Editing a nanobody against the ribonuclease VapC

The surface of bacterial ribonuclease VapC covered by this nanobody is largely helical, with tyrosines and aliphatic side chains lying among charged residues. All structures and binding outcomes described here are computed rather than measured.

The target sequence is: MIVVDSSAFIEYYRPQGNKVASQLVGEAIANDQVLVNGIIQAEIVAFAPSKREFELLTVDFSAFHWLDLTKHIFDLATELGFTMRQKGFTLPTTDLLIAATALHTQSTLYHLDKHFVVISDHTSLKQVDLR

The starting nanobody is: QVQLQESGGGLVQAGESLRLSCAASGGTLSRYTMGWFRQAPGKEREFVASIYWRNGATYAMDFVKGRFTISRDNSKNTLYLQMNSLKPEDTAVYYCAAGFGGSFRFRPEYDLYWGQGTQVTVSS

Residues are numbered sequentially along each chain, without an antibody scheme. Initially, binder Arg31 in CDR1 forms a salt bridge with target Asp32, Arg105 in CDR3 pairs with target Glu53 and Asp60, and framework Asp62 pairs with target Arg52. Each trial edits the incumbent, the best design so far.

In the first trial, the T33D/Y52N/G102Y/S103M variant is predicted to bind far less tightly than the incumbent. No reliable pose emerges, so its contacts are unknown. Removing the binder's Tyr52 ring from target Ser62 and Ala63, or enlarging Gly102 beside target Tyr12, may contribute.

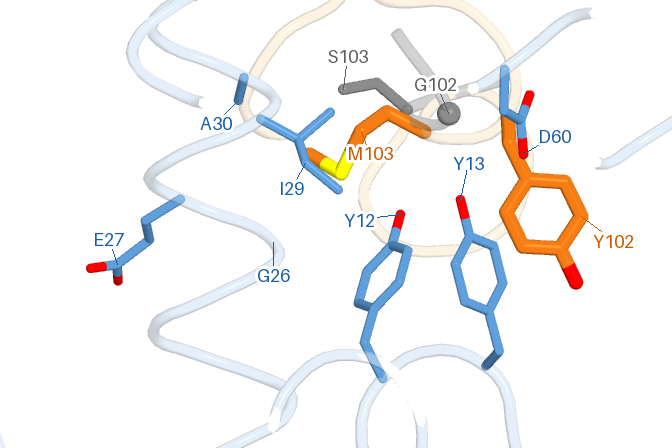
G102Y/S103M overlaid on the incumbent's pose near target Tyr12 and Ile29, with old side chains gray, new ones orange and target residues blue. Throughout, dashed lines are the polar contacts of just the one model drawn; the text follows the consensus of the predictions, so the two can differ.

The binder bearing A57W/Y59G/S103E/R105Y is expected to underperform the incumbent greatly. It cannot be placed with confidence. Plausibly, tyrosine cannot replace the salt bridges of binder Arg105, while glycine at position 59 gives up packing against target Leu56.

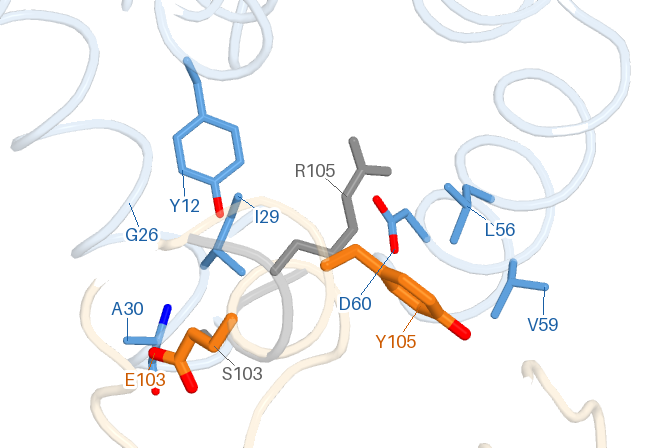
S103E/R105Y overlaid on the incumbent's pose near target Tyr12, Leu56 and Asp60.

The predicted effect of Y52V/Y59F/F100Y/R107K on binding is strongly favorable, and this variant becomes the incumbent. In CDR2, Val52 keeps contact with target Ala63, and Phe59 packs against target Arg52 and Leu56, giving up the tyrosine's hydrogen bond. In CDR3, Tyr100 adds contact with target Ala30. Where Arg107 only grazed the surface, Lys107 rests against target Tyr12 and hydrogen-bonds to its backbone and to target Ser22. Binder Arg54 and Asn55 gain hydrogen bonds to target Ser62, although other CDR3 contacts with target Tyr12 and Tyr13 disappear. No single edit can take the credit.

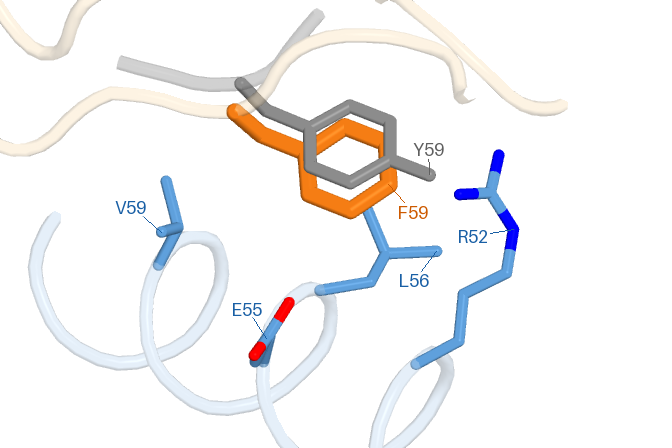
Y59F beside target Arg52, Glu55, Leu56 and Val59.

V52F/F59Y/Y100L/S103L is computed to be strongly unfavorable for binding. Without a dependable pose the cause is uncertain, but phenylalanine may be too large where binder Val52 meets target Ala63.

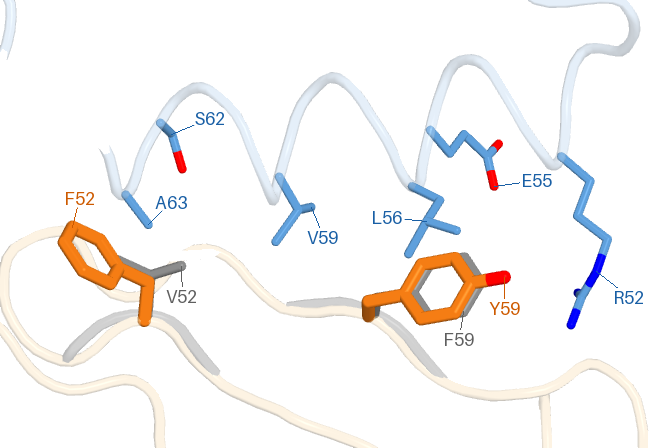
V52F/F59Y overlaid on the incumbent's pose near target Arg52, Leu56 and Ala63.

The D111H variant is predicted to bind more tightly than the incumbent and replaces it. In CDR3, His111 packs against target Ala30, which the aspartate by now only brushed, and the backbone of binder Gly102 regains its hydrogen bond to target Tyr12. Removing a negative charge near an acidic part of the target may also help.

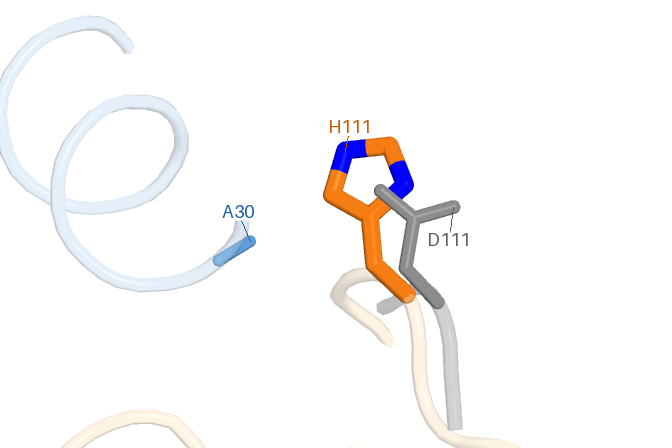
D111H beside target Ala30.

The binder bearing V52W/A57I/F59Y/Y100R is modelled as falling far short of the incumbent. The pose shifts: binder Trp52 reaches target Ile29, Tyr59 moves to target Thr58 and Val59, and position 100 loses its hold on target Asp32. Binder Arg31 also loses its salt bridge and hydrogen bonds, suggesting that the new side chains are accommodated at the expense of CDR1.

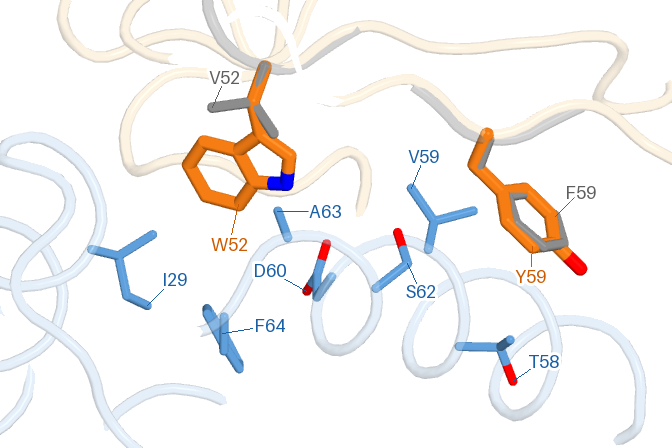
V52W/F59Y near target Ile29, Val59 and Ala63, with the old binder overlaid on the new pose.

The computed effect of R54L/Y100F/F106A/H111K is favorable, and all these edits are carried forward. Binder Phe100 packs against target Ala30 as well as Asp32, whereas Leu54, Ala106 and Lys111 give up their predecessors' contacts with target Ser62, Tyr12 and Ala30, respectively. Binder Ser103 now hydrogen-bonds to target Asp60 through backbone and side chain, and the Gly102 backbone switches from target Tyr12 to Asp60. Better seating of CDR3 may outweigh the lost contacts.

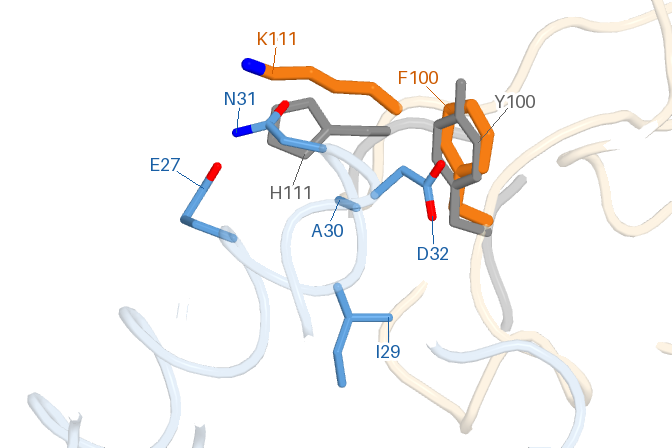
Y100F/H111K near target Glu27, Ala30 and Asp32.

F100Y alone is predicted to be strongly unfavorable for binding. The ring still meets target Ala30 but leaves Asp32, perhaps because the added hydroxyl fits poorly there. Tyrosine at this position belonged to an earlier successful group of edits, a reminder that a group's success does not vouch for each member.

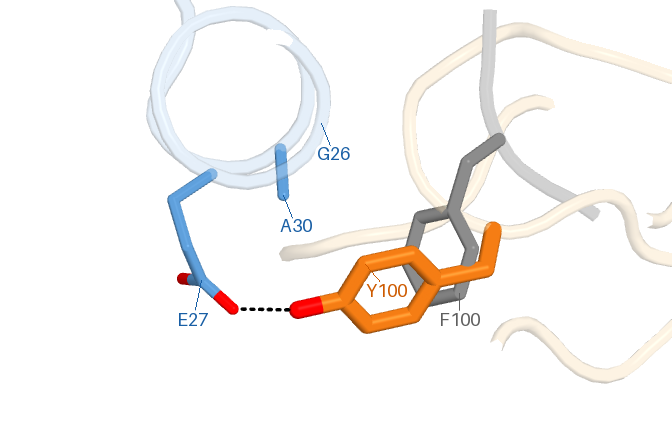
F100Y near target Gly26, Glu27 and Ala30, with the old binder overlaid on the new pose.

The V52M/F59D/G102M/S103T variant is expected to bind far less tightly than the incumbent. Its placement is unresolved. Aspartate would put a charge where binder Phe59 covers target Leu56 and Val59, and the CDR3 edits may disturb the hydrogen bonds to target Asp60.

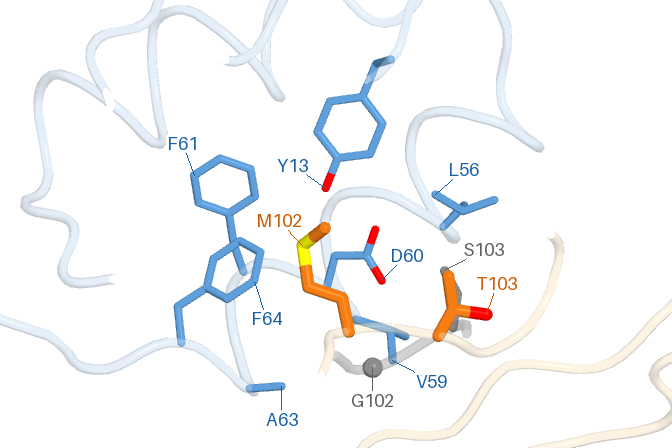
G102M/S103T overlaid on the incumbent's pose near target Leu56, Asp60 and Phe64.

The binder bearing T58S/F100I/G101R/K107R is predicted to underperform the incumbent by a wide margin. No trustworthy complex is obtained. Possible causes include losing the binder's Phe100 ring, crowding the loop at Gly101, and replacing the lysine that engages target Tyr12.

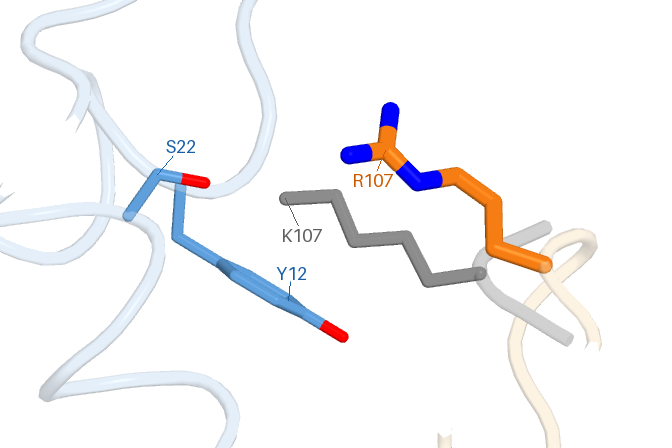
K107R overlaid on the incumbent's pose near target Tyr12 and Ser22.

The modelled effect of K111H on binding is detrimental. Histidine restores packing against target Ala30, where lysine has no stable contact, but binder Ser103 loses its hydrogen bonds to target Asp60 and Lys107 its packing on target Tyr12. Across the single edits here, lysine is preferred to histidine and histidine to aspartate. That order would fit a longer-range attraction to the target's acidic residues.

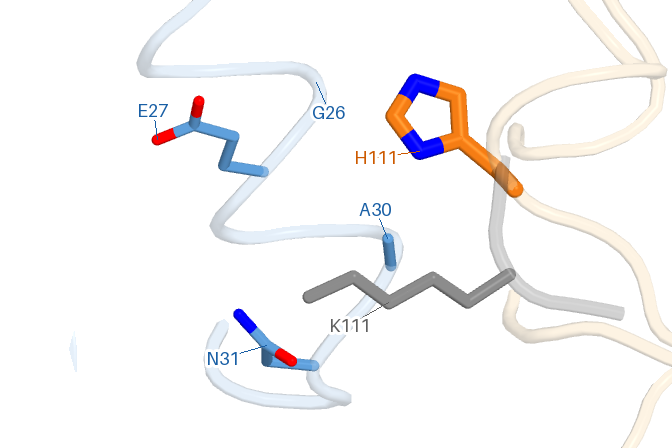
K111H near target Glu27, Ala30 and Asn31.

R31N/S103G/R105F/K107Q is computed to be strongly unfavorable for binding. The variant has no convincing pose. It removes the binder's positive charges facing target Asp32, Glu53 and Tyr12, along with the hydroxyl directed at target Asp60, so the loss may be cumulative.

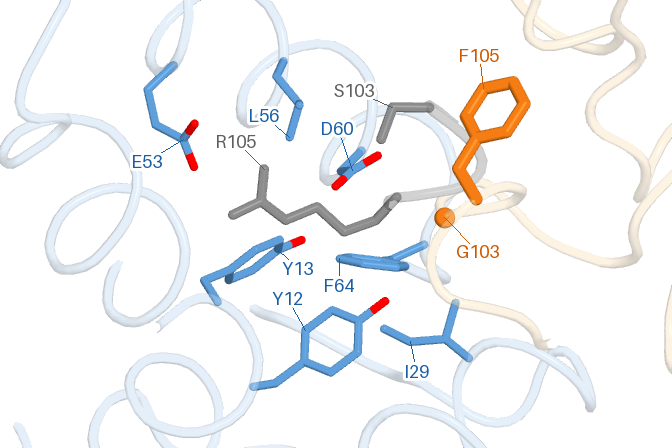
S103G/R105F overlaid on the incumbent's pose near target Tyr13, Glu53 and Asp60.

The V52I/A57V/G102H/R105K variant is predicted to bind much less tightly than the incumbent. Its contacts cannot be assigned reliably. Lysine keeps the charge of binder Arg105 but may not reproduce its packing against target Tyr12, Tyr13 and Leu56, and histidine may crowd the backbone at binder position 102.

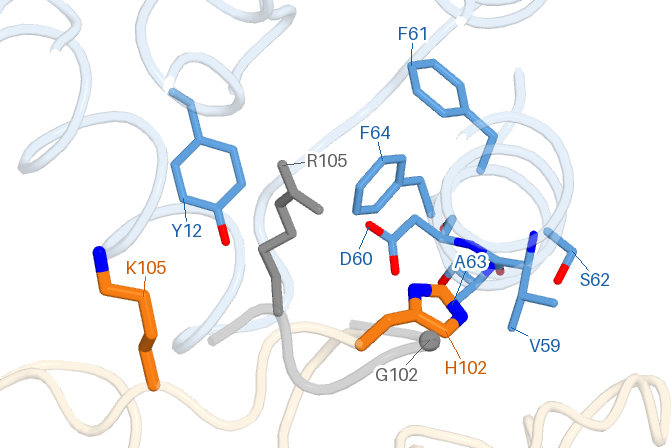
G102H/R105K overlaid on the incumbent's pose near target Tyr12, Asp60 and Ala63.

The binder bearing V52P/F100Y/G101Y/K111R is expected to perform far worse than the incumbent. It finds no well-defined pose. The set includes F100Y, already costly alone, while proline and the loss of a glycine could further restrict the binder's backbone.

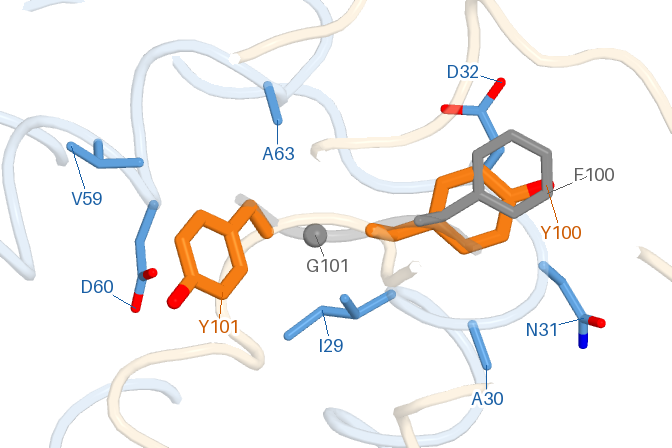
F100Y/G101Y near target Ala30, Asp32 and Asp60.

The predicted effect of V52T is strongly detrimental. Threonine is close to valine in shape, yet it trades packing against target Ala63 for a hydrogen bond to target Ser62, while binder Met61 gains contact with target Arg52. The site appears to prefer a nonpolar group, although these contacts hardly explain the size of the loss.

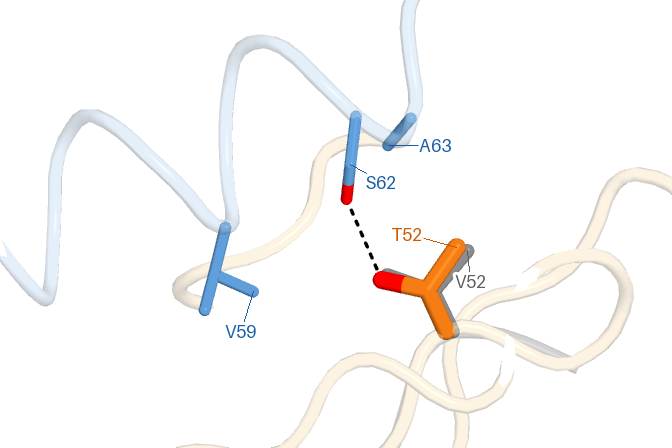
V52T beside target Val59, Ser62 and Ala63.

The best design overall comes from the seventh trial. It carries Y52V/R54L/Y59F/F106A/R107K/D111K relative to the start and is predicted to bind far better, with a confidently modelled interface.

Its sequence is: QVQLQESGGGLVQAGESLRLSCAASGGTLSRYTMGWFRQAPGKEREFVASIVWLNGATFAMDFVKGRFTISRDNSKNTLYLQMNSLKPEDTAVYYCAAGFGGSFRAKPEYKLYWGQGTQVTVSS

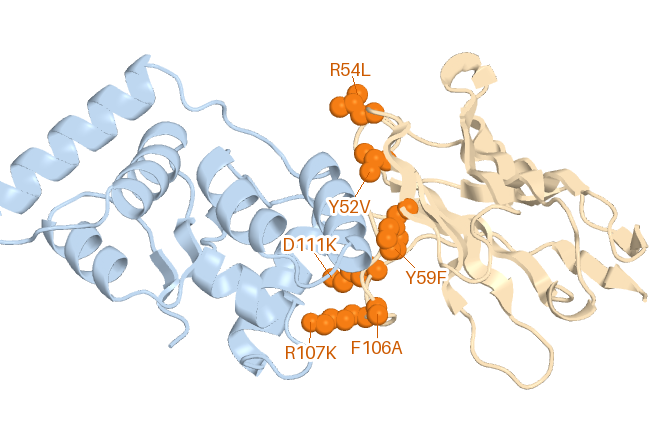
The final complex, with the target pale blue, the binder pale orange and side chains that differ from the start as orange spheres.

The predictions favor a binder that combines charged anchors with closely fitted nonpolar contacts. The anchors are Arg31 against target Asp32 and His65, Arg105 against target Glu53 and the tyrosines, and Lys107 at the backbone of target Tyr12. Framework Asp62 and Lys65 add salt bridges to target Arg52 and Glu55. For packing, the favored side chains are a compact valine at binder position 52, over target Ala63, and phenylalanines at 59, over target Leu56 and Val59, and at 100, over target Ala30 and Asp32. Small residues, Gly102 and Ser103, hydrogen-bond to target Asp60, and lysine is preferred at binder position 111 even without a steady contact.

Single edits argue against threonine at binder position 52, tyrosine at 100 and aspartate at 111. Enlarging Gly101 or Gly102, or replacing the charged anchors, also appears unfavorable in the predictions, though that evidence comes only from combined edits.